# Side-chain replacements in a minibinder against aminoglycoside 6'-N-acetyltransferase

Target, aminoglycoside 6'-N-acetyltransferase from Hyphomicrobiales: MSASPYSFEPVTEADLGLLGRWIATPHVAAWWGEVESELEGIRSDLADPAMEAFIVAHAGRPIGFLQSYVVHAEPDHPYADQPAGARGIDQFIGEADMVGLGHGTAFIRRFCEMLERAGVPRIVTDPNPSNARAIRAYEKAGFRPLEERDTPFGRVLLMARDGAAQRGQQ

Starting binder, 66 residues: KKKFRDRRGQFNRQARSLRRFIAEVPRREELLARLEELDPNFVLYYLERHDRELHEAYLAALRRAQ

The two are predicted to dock like this:
């Protein structure tokens, strides 16, 4: 795999100030929850081996956030019908001047390639059905819509990208 | 304000917290007060599947707060 201008740096406590600023920015706040709730969640995720959280940097500049979670770590997860080994992802671009330039698609695609190389059979994501920007970015990154679904946290468009292992089994 | 989930890690987070509260808070009234720290839709979803009696108590508490 060729070198990429995107890097995924594990979140530490030192990043919480930056994450708070990003989550408070209108283009993120439209879709993400309240700042203090999100930061507490991210802090608690740092201790959970089923969760991975990253600062996304482009050419060394922090621009966004991506997290990955093990779907089946919670047996009653709303997506428990997905294949064993499935991982979910959530992300945002934090820096407003980097929105709408193709960065989201690019780093989503790069991260998904890394997960697939690690053997992950399916990657899912669940944007709000009205979040056309996110949906388009995921589609360009190789995700396909599966269905709209009600979850405890709202209605989502469940989308999936299948890795080589999953495609070989189907 | 929209609190839609472009973030599925929220389920895992709240499940961890709910299990911790149940383990640490033995008195029901104190437990119900701690559950207010969590998303009520998540708590209802989880308790309906894991603890029907606490689910009913939680529903009653929600009604009293309205």

The target site combined an acidic stretch (Glu38, Asp45, Asp48), a region around Tyr69, Asp90 and Asp126, and two loop segments, Glu74 to Tyr79 and Pro152 to Phe153. The binder met it mainly through its first and third helices. All structures and outcomes described here came from computation, and no affinity was measured. Each mutant was made from and compared with the parent sequence, meaning the best design up to that point.

## 1. Histidine in place of Asp39

Histidine in place of binder Asp39 was predicted to be helpful and was carried forward. Both side chains rested against target Phe153 from a binder loop. A largely neutral ring may have suited that aromatic neighbor better than a carboxylate did.

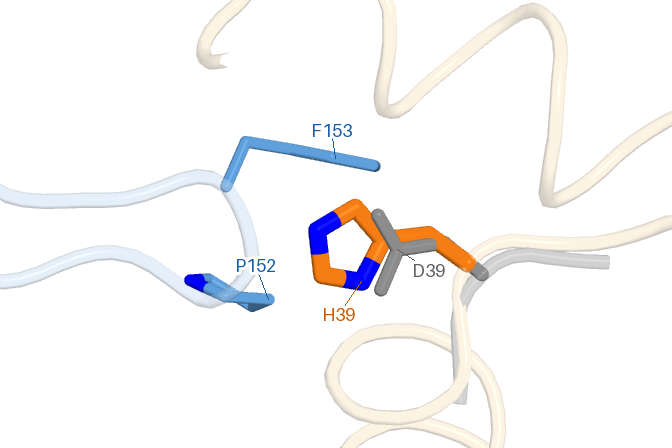
Histidine (orange) in place of Asp39 (gray), with target Pro152 and Phe153 (blue). Here and below, any dashes link polar atoms that lie close in one sampled model; the discussion ignores those that don't recur across predictions.

## 2. Serine in place of Gly9

The mutant with serine in place of Gly9 was predicted to bind far worse and could not be placed reliably on the target. In the binder's first helix, glycine had grazed target Met51, Gln67, Tyr69, Asp90 and Asp126. These surroundings probably left little room for even a small side chain.

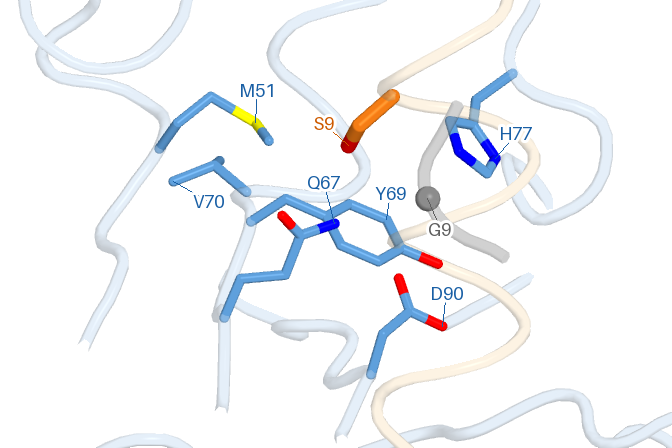
Serine in place of Gly9, overlaid on the parent pose near target Gln67, Tyr69 and Asp90.

## 3. Isoleucine in place of Arg16

Isoleucine in place of Arg16 was computed to be strongly unfavorable, leaving the binding mode uncertain. This first-helix arginine had formed salt bridges with target Asp45 and Asp48 and a hydrogen bond with Ser44. A short hydrocarbon side chain could supply neither kind of interaction, which likely explained the loss.

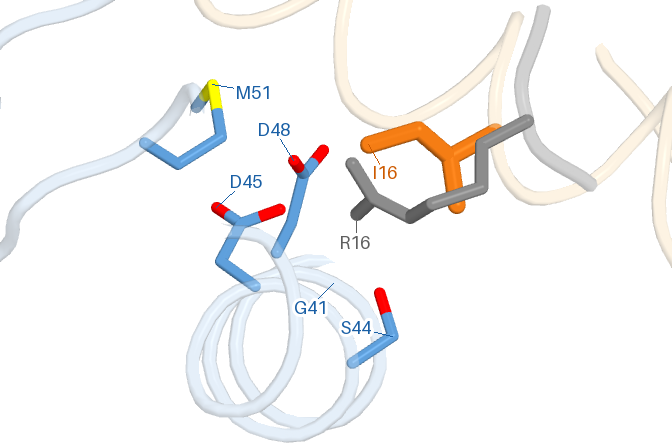
Isoleucine in place of Arg16, overlaid on the parent pose near target Ser44, Asp45 and Asp48.

## 4. Valine in place of Asp6, lysine in place of Arg8

Together, valine in place of Asp6 and lysine in place of Arg8 were predicted to be harmless, but offered no advantage and were not kept. In the binder's N-terminal loop, valine traded a hydrogen bond to target Asn128 for packing against Phe153, Gly154 and Val156. In the first helix, arginine had lain against target Asp90 and Asp126, bonding to the latter's backbone, whereas lysine formed salt bridges with both. Gains and losses may have cancelled.

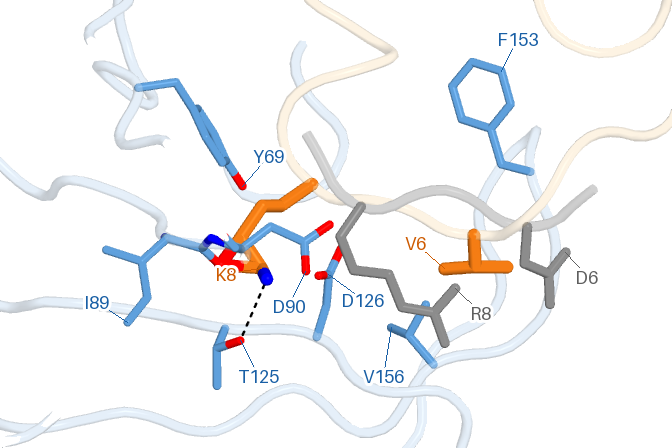
Valine and lysine in place of Asp6 and Arg8, with target Asp90, Asp126, Phe153 and Val156.

## 5. Leucine in place of Phe11, tryptophan in place of Asn12

Leucine in place of Phe11, with tryptophan in place of Asn12, was predicted to be very harmful, and no dependable complex emerged. Binder Phe11 had reached from the first helix to target Glu74, Asp76, His77, Pro78 and Phe153, while Asn12 had hydrogen-bonded to the backbone of target Val70. Lost aromatic packing, crowding by tryptophan, or both could have been responsible.

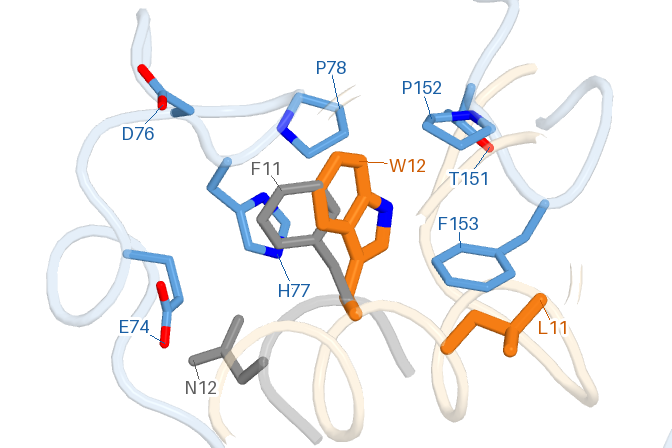
Leucine and tryptophan in place of Phe11 and Asn12, overlaid on the parent pose near target Glu74, His77 and Phe153.

## 6. Alanine in place of Arg8

With alanine in place of Arg8, the mutant was predicted to bind far better and became the parent sequence. Arginine's packing against target Asp90 and Asp126 gave way to contact with Tyr79, and the alanine backbone hydrogen-bonded to target His77 and Asp126. Binder Lys3 also gained a backbone pairing with target Glu34, and binder Arg5 engaged target Glu38 and Gln67. Removing a long side chain apparently let the start of the helix and the preceding loop settle more closely.

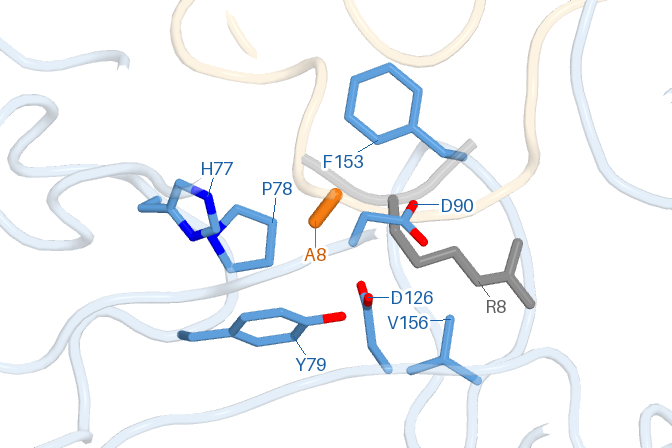
Alanine in place of Arg8, with target His77, Tyr79, Asp90 and Asp126.

## 7. Glutamate in place of Phe11, asparagine in place of Arg16

Glutamate in place of Phe11 and asparagine in place of Arg16 were jointly computed to be highly unfavorable, with no trustworthy placement of the binder. The first replacement put negative charge where a ring had met target Glu74 and Asp76. The second removed the positive partner of target Asp45 and Asp48. Both plausibly hurt, although their effects were not separated.

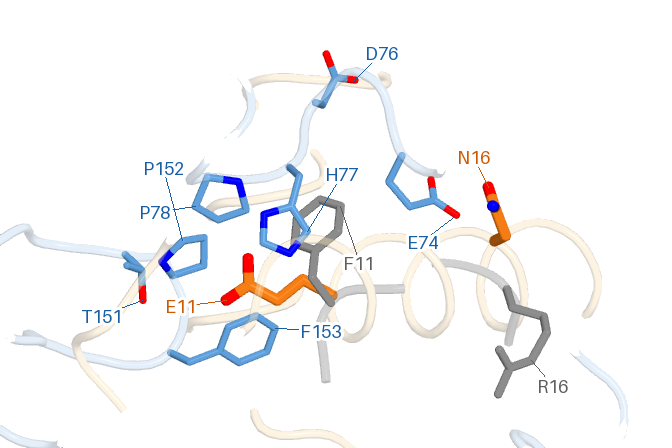
Glutamate and asparagine in place of Phe11 and Arg16, overlaid on the parent pose with target Glu74, Asp76 and Phe153.

## 8. Histidine in place of Arg13, tyrosine in place of His39

The mutant carrying histidine in place of Arg13 and tyrosine in place of His39 was predicted to bind much worse, and its position was unresolved. First-helix Arg13 had formed salt bridges with target Glu38 and Asp45, which a shorter, mostly neutral histidine would struggle to maintain. Enlarging the ring beside target Phe153 may also have contributed.

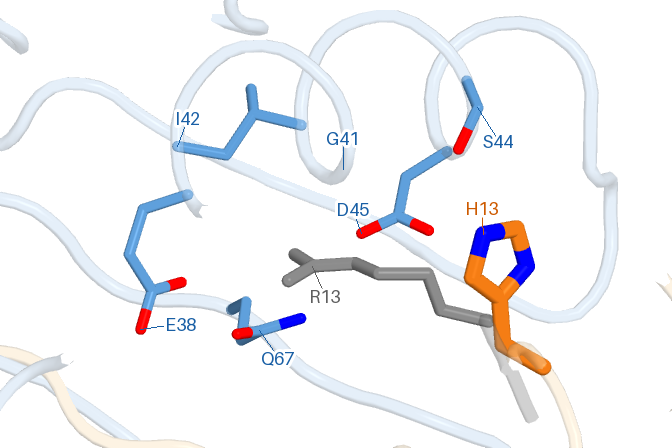
Histidine in place of Arg13, overlaid on the parent pose near target Glu38, Gly41 and Asp45.

## 9. Isoleucine in place of Ser17, phenylalanine in place of Tyr45

Isoleucine in place of Ser17 together with phenylalanine in place of Tyr45 was predicted to be helpful, and both entered the parent sequence. In the first helix, serine had made no lasting contact, and isoleucine only brushed target Ser44. In the third, phenylalanine stayed against target Pro152 but gave up tyrosine's hydrogen bond to the Asp76 backbone. Farther away, binder Lys1 gained hydrogen bonds to the backbones of target Ala29 and Trp32. The local contacts did not explain the improvement, and neither replacement could be credited alone.

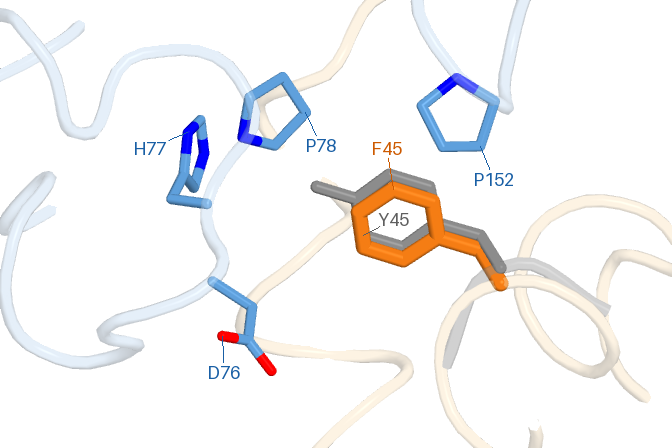
Phenylalanine in place of Tyr45, with target Asp76 and Pro152.

## 10. Lysine in place of Phe11

Lysine in place of Phe11 was predicted to be severely harmful and yielded no reliable complex. Although target Glu74 and Asp76 lay nearby, a flexible cation apparently could not substitute for a ring packed among target His77, Pro78 and Phe153.

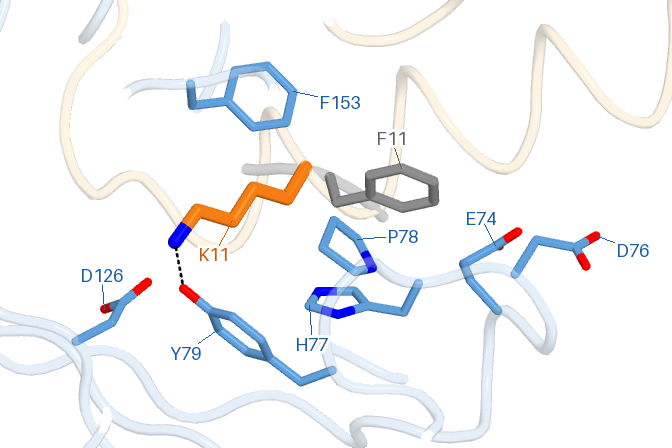
Lysine in place of Phe11, with target Glu74, Asp76, His77, Pro78 and Phe153.

## 11. Glutamate in place of Arg16

Glutamate in place of Arg16 was computed to be very unfavorable, and the binder had no well-defined position. The charge reversal removed the salt bridges to target Asp45 and Asp48 and probably added repulsion. Like the isoleucine mutant, it suggested a need for positive charge here.

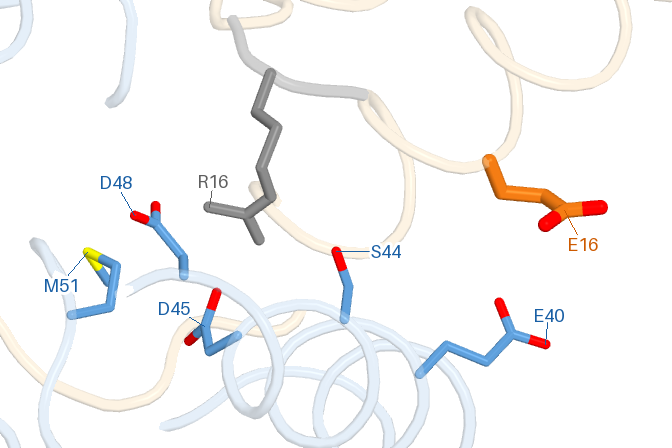
Glutamate in place of Arg16, overlaid on the parent pose near target Ser44, Asp45 and Asp48.

## 12. Valine in place of Ala8

The mutant with valine in place of Ala8 was predicted to bind worse. Valine kept the contacts with target Tyr79 and Asp126 and added Pro78 and Thr151, but lost the hydrogen bond to His77. Binder Asp6 and Arg7 also lost their bonds to target Asn128 and Trp31, respectively. The branched side chain may have displaced the adjoining loop, outweighing its extra packing.

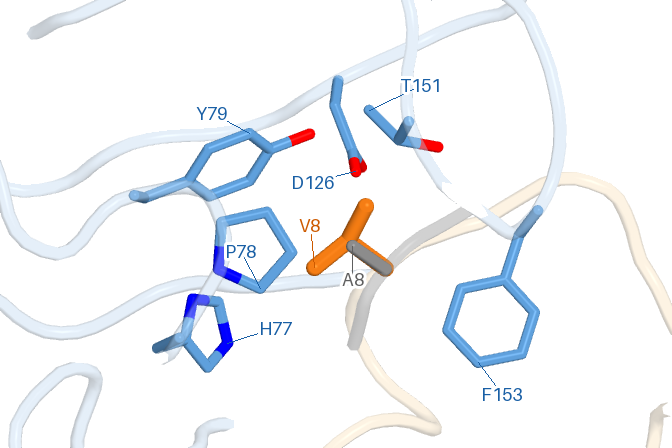
Valine in place of Ala8, with target His77, Pro78, Tyr79 and Thr151.

## 13. Valine in place of Lys3

Valine in place of Lys3 was predicted to be very harmful. Lysine had lain against target Glu34 and Ser37, hydrogen-bonding to both through its backbone, whereas valine scarcely reached Glu34. Binder Lys1 also lost its hold on target Ala29, Trp32 and Gly33. The side chain probably mattered by helping to position the backbone of the N-terminal loop.

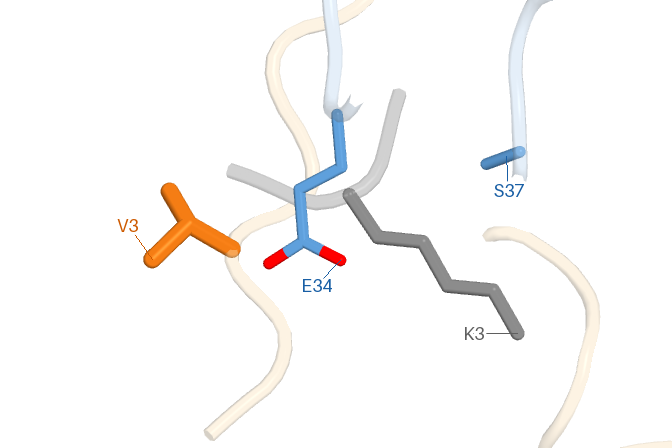
Valine in place of Lys3, with target Glu34 and Ser37.

## 14. Phenylalanine in place of Asp6

Phenylalanine in place of Asp6 was computed to be strongly unfavorable. A hydrogen bond to target Asn128 was exchanged for packing against Phe153, and binder Lys1 again lost contacts. Valine had been tolerated here, although in an earlier parent sequence and alongside another replacement. The ring's bulk may therefore have mattered more than the missing bond.

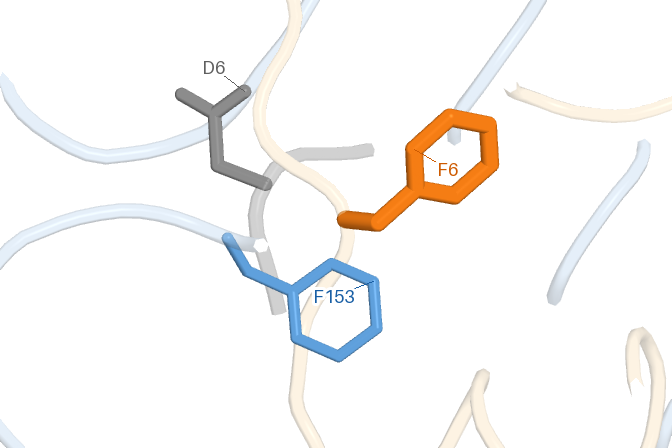
Phenylalanine in place of Asp6 beside target Phe153, with the parent overlaid on the mutant pose.

## 15. Tyrosine in place of Arg7

With tyrosine in place of Arg7, the mutant was predicted to bind worse. The loop arginine had made a salt bridge with target Asp90 and a hydrogen bond to the Trp31 backbone. Tyrosine merely rested against target Gln67, Tyr69 and Asp90, and binder Asp6 lost its bond to target Asn128. Aromatic packing seemed a poor exchange for these polar links.

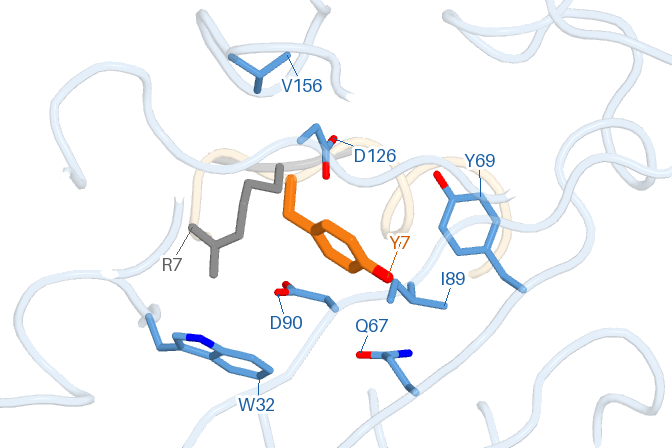
Tyrosine in place of Arg7, with target Gln67, Tyr69, Asp90 and Asp126.

## 16. Lysine in place of Arg49

Lysine in place of Arg49 was predicted to be harmless, without benefit, and arginine was retained. From the third helix, lysine made fuller contact with target Asp76 than arginine had. The conserved charge and seemingly peripheral position may explain why this mattered little.

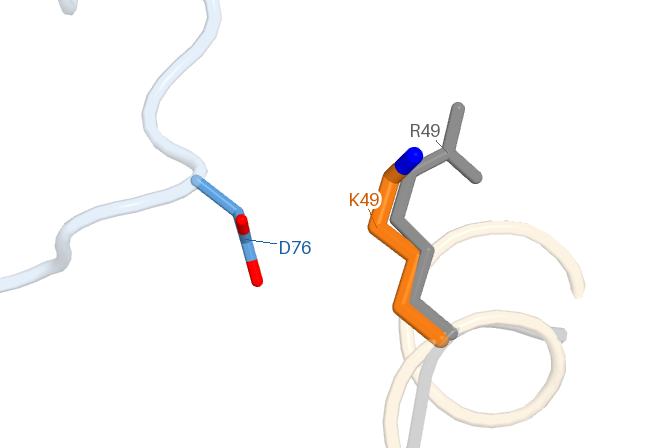
Lysine in place of Arg49, with target Asp76.

## 17. Tryptophan in place of Gln10, tyrosine in place of Arg16

Tryptophan in place of Gln10, combined with tyrosine in place of Arg16, was predicted to be highly harmful, leaving no credible binding mode. First-helix Gln10 had leaned on target Phe153, and tyrosine could not reproduce arginine's salt bridges with target Asp45 and Asp48. Earlier mutants suggested that losing Arg16 was sufficient, so tryptophan's effect remained unknown.

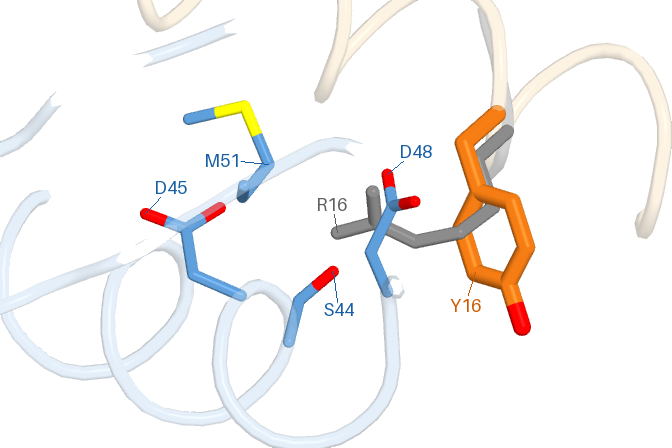
Tyrosine in place of Arg16, with target Ser44, Asp45 and Asp48.

## 18. Tryptophan in place of Phe11, leucine in place of Ile17

Tryptophan in place of Phe11 with leucine in place of Ile17 was computed to be roughly neutral, and the parent sequence stood. Tryptophan preserved phenylalanine's contacts and added target Pro152, while leucine, like isoleucine, only skimmed target Ser44. Unlike the leucine, glutamate and lysine tried at position 11, tryptophan offered an aromatic face, which probably accounted for the tolerance.

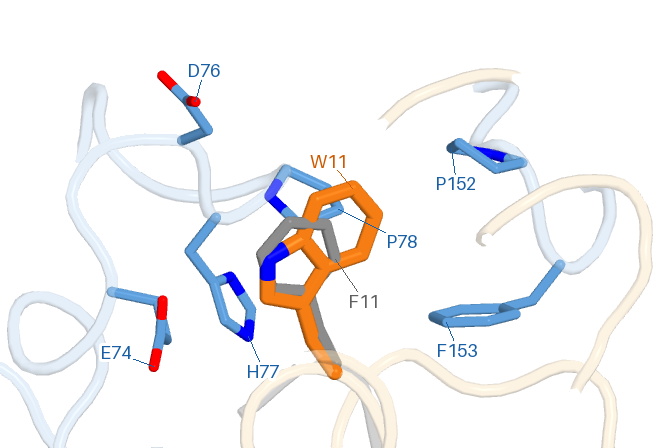
Tryptophan in place of Phe11, with target His77, Pro78, Pro152 and Phe153.

## Final design and target preferences

The best design was mutant 9: KKKFRDRAGQFNRQARILRRFIAEVPRREELLARLEELHPNFVLFYLERHDRELHEAYLAALRRAQ

It carried alanine in place of Arg8, isoleucine in place of Ser17, histidine in place of Asp39 and phenylalanine in place of Tyr45. It was predicted to bind far better than the starting binder, through a confidently modelled interface.

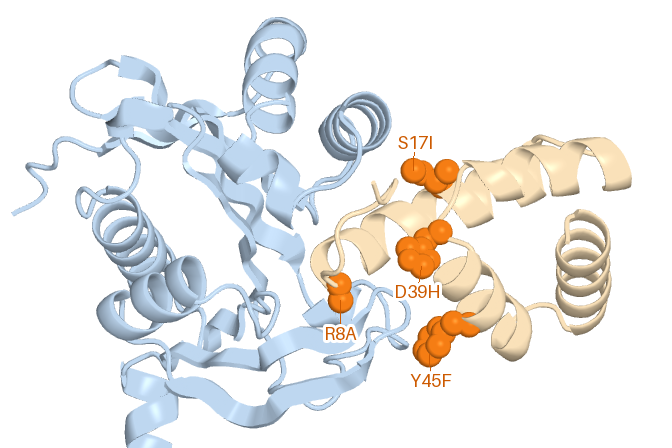
The final complex, with the target pale blue, the binder pale orange and side chains that differ from the start as orange spheres.

The predictions favored a first helix with an aromatic residue at position 11, between target His77, Pro78 and Phe153, and arginine at position 16, facing target Asp45 and Asp48. Binder Arg13 probably also served the acidic stretch, although it was never replaced alone. Small residues were preferred near the start of the helix: alanine at position 8 and glycine at position 9.

In the N-terminal loop, the predictions favored Lys3 along target Glu34 and Ser37, Asp6 beside target Asn128, and Arg7 paired with target Asp90. Binder His39 suited target Phe153, whereas Ile17 and Phe45 were supported only as a pair, and position 49 accepted arginine or lysine. The replacements to avoid, by these predictions, were those that added bulk at positions 8 or 9, removed the ring at 11 or the positive charge at 16, or put valine at 3 or a large aromatic residue at 6 or 7.